The target is N-alpha-acetyltransferase 60 from Psathyrellaceae.

Target sequence: MALAIRPLRAHDLPHLKDLHRILLPVRYPPQFFLQLLIVPERSCLVAIDAGNLVGFVSATLHIPAPADDQLGTVRATPPRIELLTLGVAAPYQNAGLATLLVKAIHESLRKRLDKIRPDCTSLVTCAHVATTNAPAIAFYERLGLYVIPDIIRGFYRTASGPRDAHLVMGVL

Starting minibinder: MKITMIDKDEDLLSIFFDDGSSLHLTDAGTIYLLEQNEDGRVIKVYKFDKESKTFKLILEREQ

Folding the sequences together gives this model.
């Protein structure tokens, strides 16, 4: 098995869209996927086995504006990685691939942050998770993220109506 | 340069070329041209500017 994780290519877009539709209840507009290639803050990695796209992780890097330290201003919020989508095809589940994908995109975006803000040492990771998705919540907790108890009502749009979310956050 | 794939859904038409470039037309009429390096990474993004009728570079990445 020659499994590889690499950046999203433009030619992957149709397969990426298809795998999202298979794996995730949320319906993403087609421009969401193009934005993973064209918006500078966005990133997407894919897992490839024998030419087949079998997993994905997408994220955005939020870098707040620098604080004005000449005036003694308040501390800016730390930079953060917001995980947007994460999925692994059914045959590849429960083998640690989701963990590898999250660690790979975190490392990639950490390196990007280091180039942009070499003086910044902190980086927070966050994600949203449906309140009813116990397996995903457990996965994020095993990664070291904490569930914020507040409920974000109607965060997800699905074919069966809105779904509520928790924010999960932490340092990976 | 030859087309290798066309993908269309209700909001987006994408045309892919054998040199790794691709063209994307949204339902709002926005046109993007993407160029990638030999490793497949998108390194340049152009947006068609309707006023000047030219493609303008909006994103460039290191190879």
């Amino acid at each position: 098995m020659a499994l590889a994780i690499r950046p999203l290519r433009a030619h992957d877009l149709p397969h990426l869209k298809d795998l999202h539709r298979i794996l995730l209840p949320v319906r993403y507009p087609p421009q969401f996927f193009l934005q993973l290639l064209i918006v500078p803050e966005r990133s997407c990695l894919v897992a490839i086995d024998a030419g087949n796209l079998v997993g994905f992780v997408s994220a955005t890097l939020h870098i707040p504006a620098p604080a004005d330290d000449q005036l003694g201003t308040v501390r800016a919020t730390p930079p953060r990685i917001e995980l947007l989508t994460l999925g692994v095809a059914a045959p590849y589940q429960n083998a640690g691939l989701a963990t590898l994908l999250v660690k790979a995109i975190h490392e990639s975006l950490r390196k990007r942050l280091d180039k942009i803000r070499p003086d910044c040492t902190s980086l927070v990771t966050c994600a949203h998770v449906a309140t009813t998705n116990a397996p995903a919540i457990a996965f994020y907790e095993r990664l070291g993220l904490y569930v914020i108890p507040d409920i974000i009502r109607g965060f997800y749009r699905t074919a069966s109506g809105p779904r509520d979310a928790h924010l999960v956050m932490g340092v990976l | 340069m030859k087309i290798t794939m066309i993908d269309k859904d209700e909001d987006l038409l994408s045309i892919f070329f054998d040199d790794g470039s691709s063209l994307h037309l949204t339902d709002a009429g926005t046109i993007y041209l993407l160029e990638q390096n030999e490793d497949g990474r998108v390194i340049k993004v152009y947006k068609f500017d309707k006023e000047s009728k030219t493609f303008k570079l909006i994103l460039e990445r290191e190879q």

Every structure and effect on binding described here is a prediction model's presumably reasonable guess, and none was measured.

The first mutant combined L59V and R61M in the binder's sixth strand, and predicted affinity stayed about level. L59 had rested against target I38 and P40, whereas the shorter valine reached only P40. Methionine gave up R61's hydrogen bond to the backbone of target L37 but lay against I38, perhaps making up for the valine. Binder T26 also lost its contact with target Q31. The starting design remained the current lead.

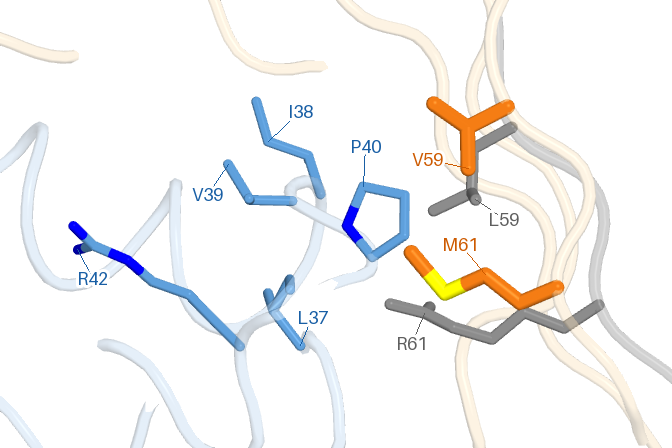
R61M and L59V, with old side chains in gray, new ones in orange, and target L37, I38, V39, P40 and R42 in blue. In every panel, a dashed line is a polar contact in that particular model; the description keeps to bonds found in a majority of the models.

With D11I and L34F, predicted affinity fell sharply. Binder D11 had sat in a loop against target P30, and binder L34, on the fourth strand, against target L37 and I38. The mutant could not be placed reliably, so it offered no new contacts to interpret. A rigid ring may fit poorly where leucine had fitted, though the loop mutation could equally be responsible. Neither was kept.

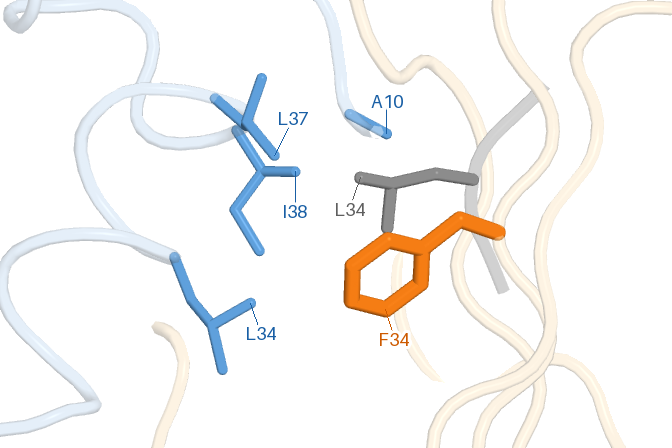
Binder mutation L34F, with target A10, L34, L37 and I38.

M5K together with Y32K was predicted to diminish binding, and the pair was dropped. In the current lead, M5 touched target H11 and P14, while Y32 covered target L34 and I38. No dependable arrangement emerged for the mutant. Both lysines would bring charge to largely nonpolar contacts, and the cost of stripping water from them is a plausible explanation.

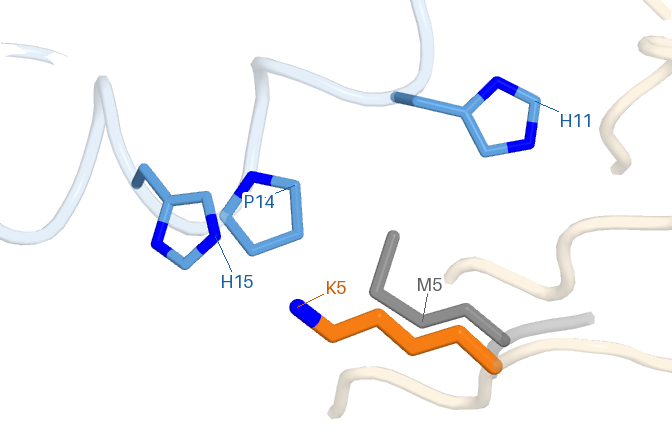
M5K beside target H11, P14 and H15.

Pairing D7Y with L12E left the modelled interaction about as strong as before. Binder D7 had touched target P14 and formed a salt bridge with K17; tyrosine lay against both but could not supply the charge. Meanwhile, binder position 12 traded its contact with target L34 for a salt bridge to K17. The lysine thus kept an acidic partner, which may explain the even result. The current lead was unchanged.

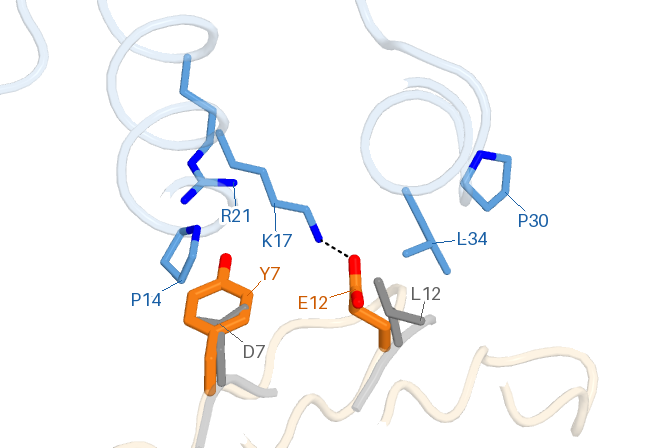
D7Y and L12E, with target P14, K17, R21, P30 and L34.

A mutant carrying D7L, H24V and G40W was predicted to bind more weakly and was set aside. Leucine could not reproduce D7's salt bridge to target K17, valine replaced a histidine that had leaned on target L34, and tryptophan added bulk to a loop that had only grazed target L8 and R9. With the mutant's placement uncertain, any of these could have contributed.

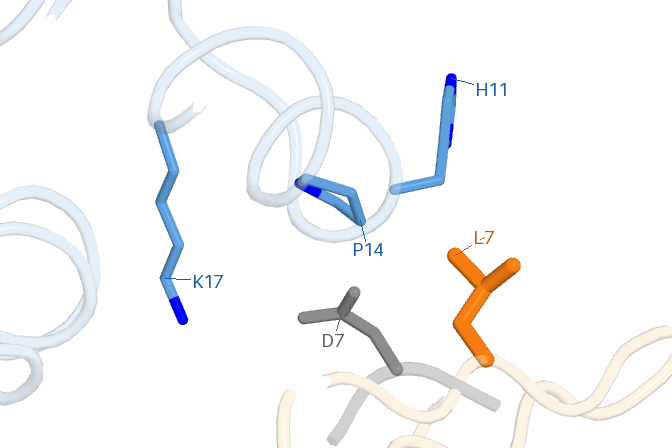
D7L near target H11, P14 and K17.

When H24V was combined with L34I, the modelled interaction became much weaker. Binder H24 and L34 had together covered target L34, L37 and I38, and the mutant found no well-defined position. Valine and isoleucine both branch close to the backbone, so they may have presented an unsuitable shape to this patch despite being hydrophobic. Both mutations were discarded.

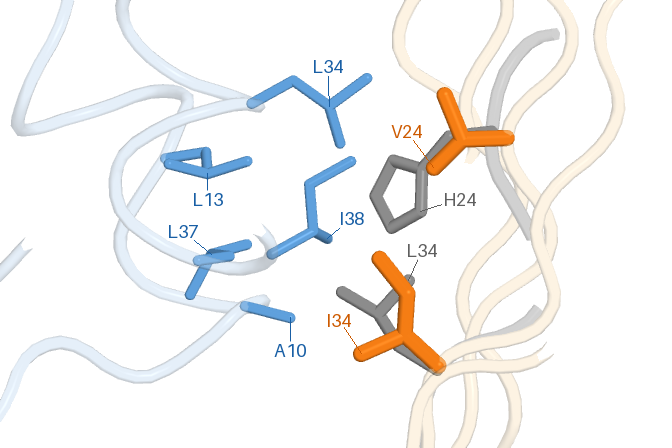
Binder mutations L34I and H24V, with target A10, L13, L34, L37 and I38.

Next came E35L and F48W, and predicted affinity rose. Neither position, on the binder's fourth and fifth strands, made a lasting contact with the target before or after, and binder T26 lost its contact with target Q31. The interface therefore did not explain the gain, although an effect on the binder's own sheet is conceivable. This mutant became the current lead.

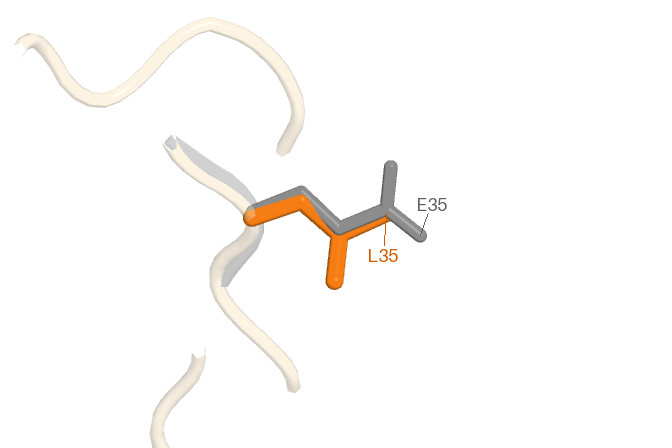
E35L, with no target residue close enough to be drawn.

Adding V45E and E62D greatly decreased predicted affinity, so neither was retained. Binder V45 had rested on target I38, and binder E62 had formed a salt bridge with target K115. The mutant had no trustworthy placement. A carboxylate against isoleucine would probably be costly, and the shorter aspartate might also struggle to reach the lysine.

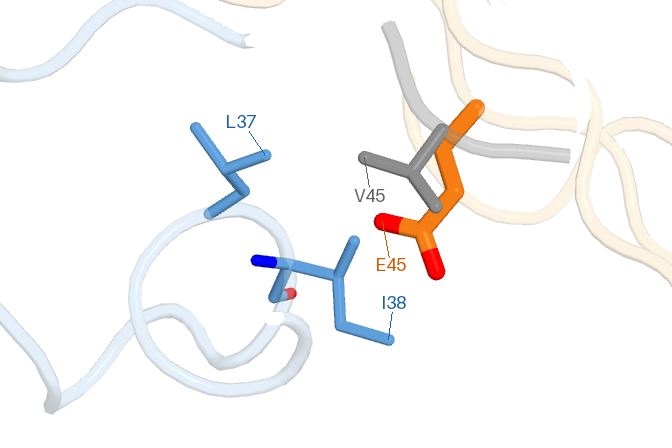
V45E beside target L37 and I38.

M5L and E38K were together predicted to boost binding, and both entered the current lead. Leucine kept methionine's contact with target P14 but not with H11, and binder D7 also stopped touching P14. Binder position 38, in a loop, had no persistent target partner with either charge. These contacts gave no evident reason for the improvement, and neither mutation could be credited alone.

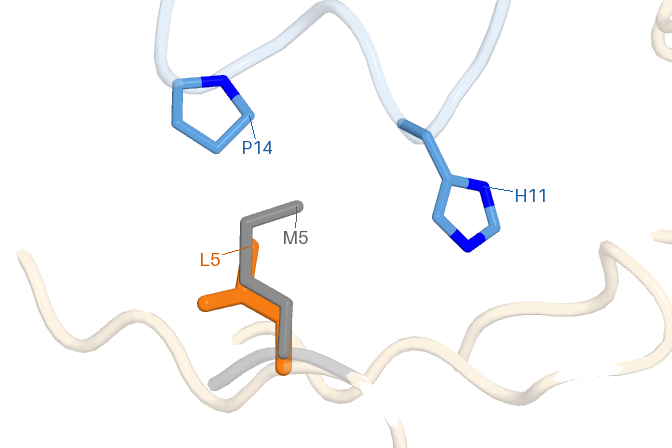
M5L with target H11 and P14.

The combination of T26V and R41E made predicted affinity fall steeply and was rejected. Binder T26 had brushed target Q31, but the binder shifted and the valine brushed target L13 instead. Binder position 41 had no stable contact in either form. Binder D7 lost its salt bridge to target K17, D9 lost those to K17 and R21, and binder E10 ended up near the similarly charged target D18. New contacts from binder D9 and L12 to target P14 and H11 apparently did not compensate.

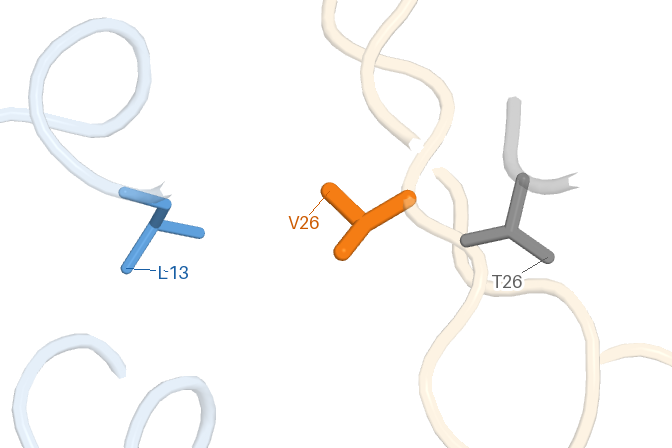
T26V and target L13, with the old binder laid onto the new pose.

With D7E, L59R and R61Y, the modelled interaction got weaker. Binder E7 preserved the salt bridge to target K17, but arginine abandoned L59's hold on target I38 and P40. Tyrosine hydrogen-bonded to the target backbone at I38, where R61 had used L37. Binder I43 gained a contact with I38, while binder D9, D39 and V42 lost their links to target R21, R9 and L37, respectively. Losing the nonpolar side chain at position 59 was one likely contributor. The current lead stood.

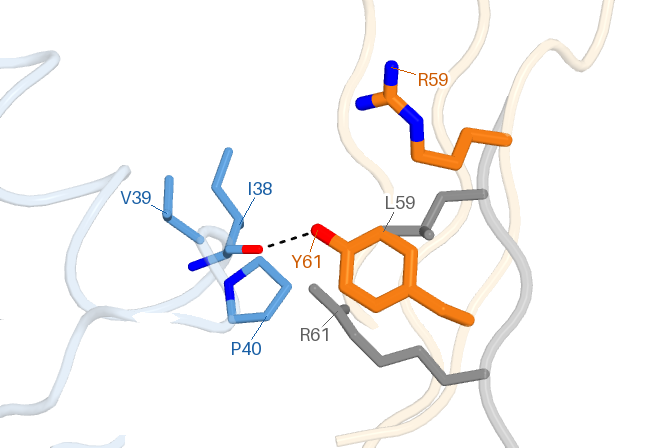
R61Y and L59R near target I38, V39 and P40, with the old binder overlaid on the new pose.

The D9E and L59E mutant was predicted to bind far more weakly and went no further. Binder E9 kept the salt bridges to target K17 and R21 and the contact with P30, whereas E59 let go of target I38 and P40. Binder I43 and R61 picked up contacts there, but binder E10, D39 and V42 lost theirs with target P30, R9 and L37. Charges of both signs had now disengaged position 59, suggesting that it needed a hydrophobic residue.

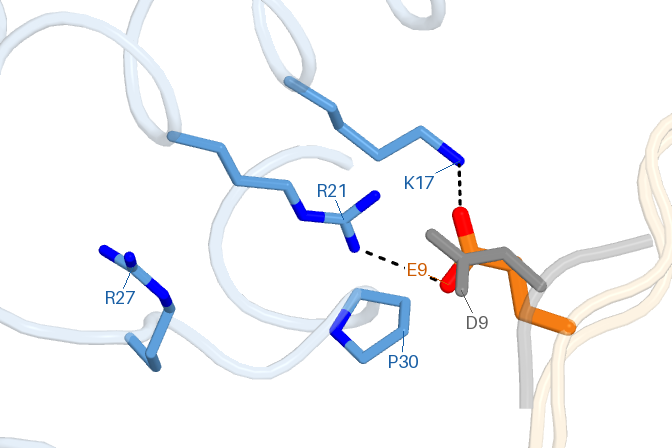
D9E among target K17, R21, R27 and P30.

Predicted affinity decreased with L5G, D7E and E62D, and the current lead was retained. The original binder residues had engaged target P14, K17 and K115, respectively, and none of their replacements held a consistent contact. The binder slid, with D9 leaving target K17, R21 and P30 for P14. Binder D11 took over a salt bridge to K17, but E10 approached the acidic target D18. This poorer arrangement of charges may account for the loss.

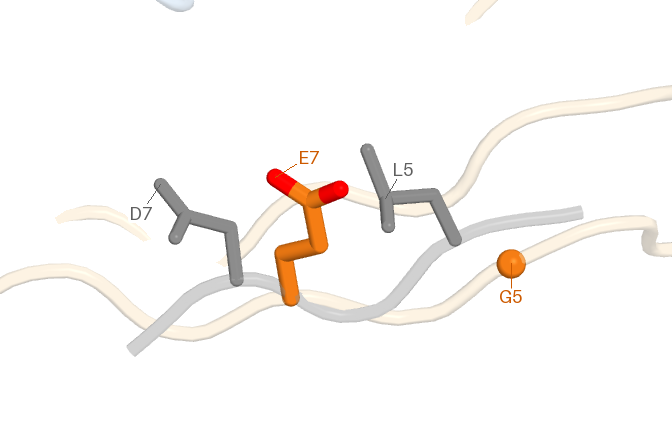
D7E and L5G, with the old binder laid onto the new pose and no target residue near enough to draw.

Three loop mutations, E10L, D11P and D39I, were predicted to diminish binding severely. Binder E10 had paired with target R27 and touched P30, D11 had hydrogen-bonded to target Q31, and D39 had made a backbone hydrogen bond with target R9. The mutant could not be positioned with any certainty. Removing these polar side chains, and constraining the backbone with proline, may have reshaped the loops as well as costing contacts. None was carried forward.

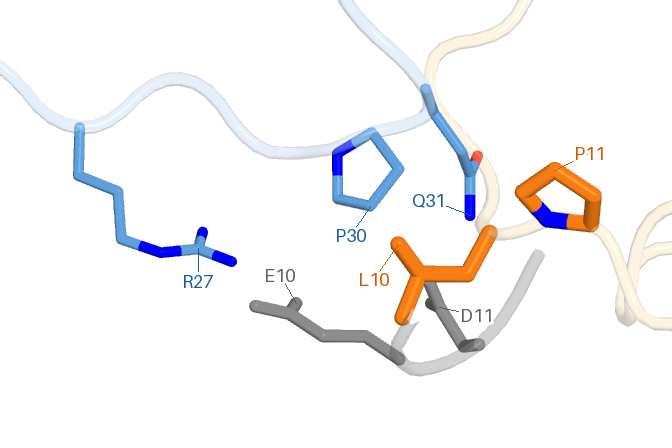
E10L and D11P near target R27, P30 and Q31, with the mutant laid onto the earlier design's pose.

L5Q and E10R came next, and the modelled interaction grew stronger. Glutamine only skimmed target P14, on which leucine had rested. Arginine gave up E10's salt bridge to target R27, kept the contact with P30, and hydrogen-bonded to the backbone of Y28. Binder D7 regained its contact with target P14, and D9 settled against K17 while losing its bridge to R21. The new hydrogen bond may have helped, but it was not tested separately. Both mutations joined the current lead.

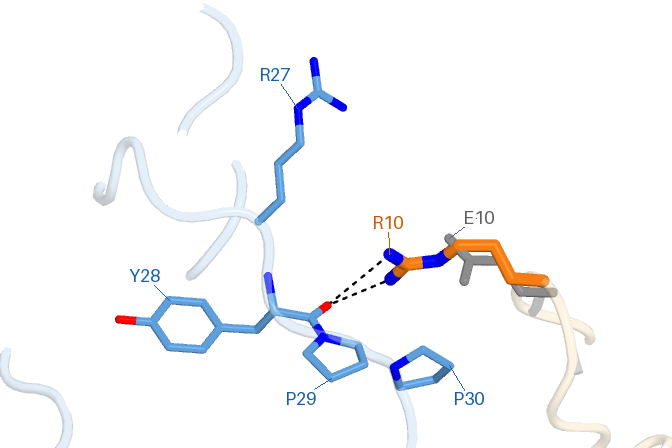
E10R alongside target R27, Y28, P29 and P30.

Combining Q5L with T26V brought a large decrease in predicted affinity, and the mutant was discarded. The binder adopted a different pose, in which L5 lacked even glutamine's light touch on target P14, and V26 lay against target L13 where threonine had grazed Q31. Leucine at position 5 had served in an earlier lead, while both T26V mutants had moved toward L13. That pointed to the valine, whose extra nonpolar surface may have favored another placement.

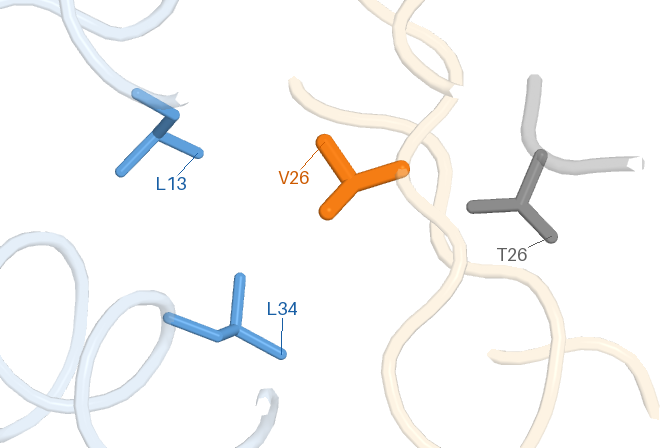
T26V with target L13 and L34, the old binder superimposed on the new pose.

For D7Q with G20S, predicted affinity dropped a long way. Binder D7 had touched target P14 and paired with K17, while binder G20 had just reached target H11. No reliable complex was obtained. Glutamine removed the charge without another acid being introduced, unlike the earlier D7Y and L12E pair, and serine may have strained a backbone suited to glycine. The current lead stayed in place.

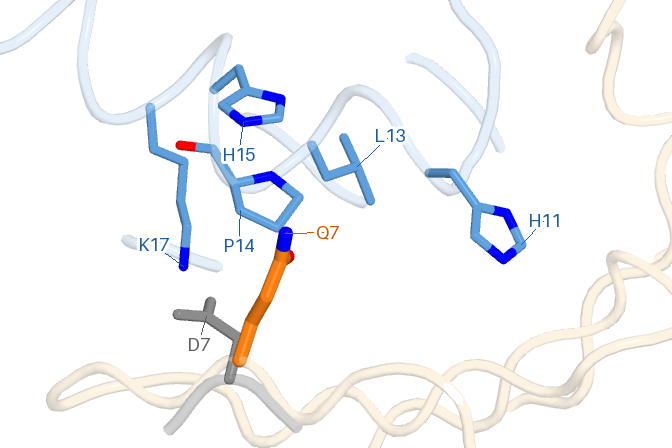
D7Q near target H11, P14 and K17, with the mutant overlaid on the earlier design's pose.

A mutant with R10E, Q36P and R41E was predicted to bind more tightly and became the current lead. The restored E10 lost arginine's hydrogen bond to target Y28 and only brushed R27 and P30. Proline gave up Q36's faint contact with target H11, while E41 lay against target P7, where R41 had lacked a regular partner. Binder D9 stopped packing against target K17 but still formed the salt bridge, and binder R61 came near the similarly charged target R112. These mixed changes did not clearly explain the gain, though R41E's presence here added to the suspicion that T26V had caused their earlier joint loss.

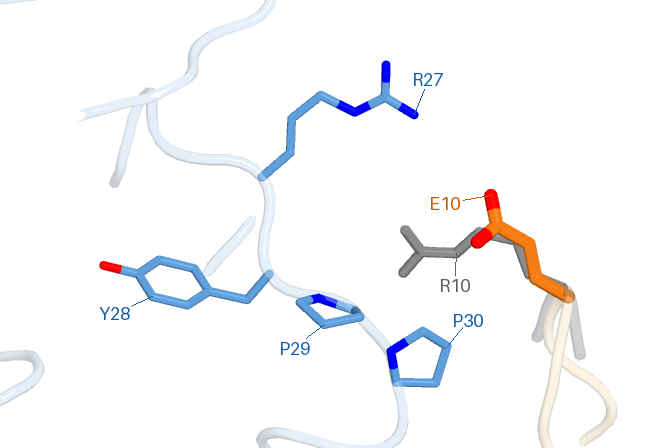
R10E alongside target R27, Y28, P29 and P30.

That mutant was the best design overall, with far higher predicted affinity than the start and a confidently modelled interface. Its net mutations were M5Q, E35L, Q36P, E38K, R41E and F48W.

Final sequence: MKITQIDKDEDLLSIFFDDGSSLHLTDAGTIYLLLPNKDGEVIKVYKWDKESKTFKLILEREQ

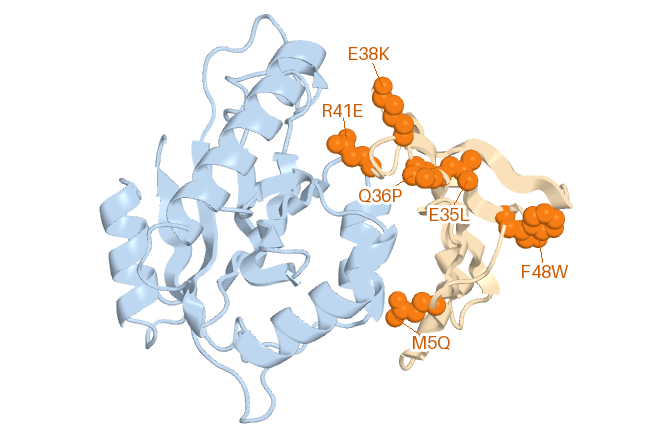
The whole final complex, with the target in pale blue, the binder in pale orange, and side chains that differ from the start as orange spheres.

The predictions favored a binder that covered the target's hydrophobic L34, L37, I38 and P40 with well-fitting aliphatic and aromatic side chains. Binder L12, H24, Y32, L34, V42, V45 and L59 did this work. Mutants with a charge at binder position 32, 45 or 59 all lost predicted affinity, as did those with altered shapes at 24 or 34, although each carried other mutations too. Valine at 59 was tolerated alongside R61M. On the binder's second strand, F16 covered target A10, H11 and P14, while binder F17 and D39 made backbone hydrogen bonds with target H11 and R9.

The predictions also favored acidic partners for target K17 and R21, supplied by binder D7 and D9; removing the charge at 7 was tolerated only when an acid appeared at 12. They argued for keeping threonine over valine at binder position 26, and against making the loops at 10, 11 and 39 nonpolar all at once. The predicted gains came from mutants that changed the rim of the interface or positions away from it, leaving the hydrophobic center and the two aspartates in place.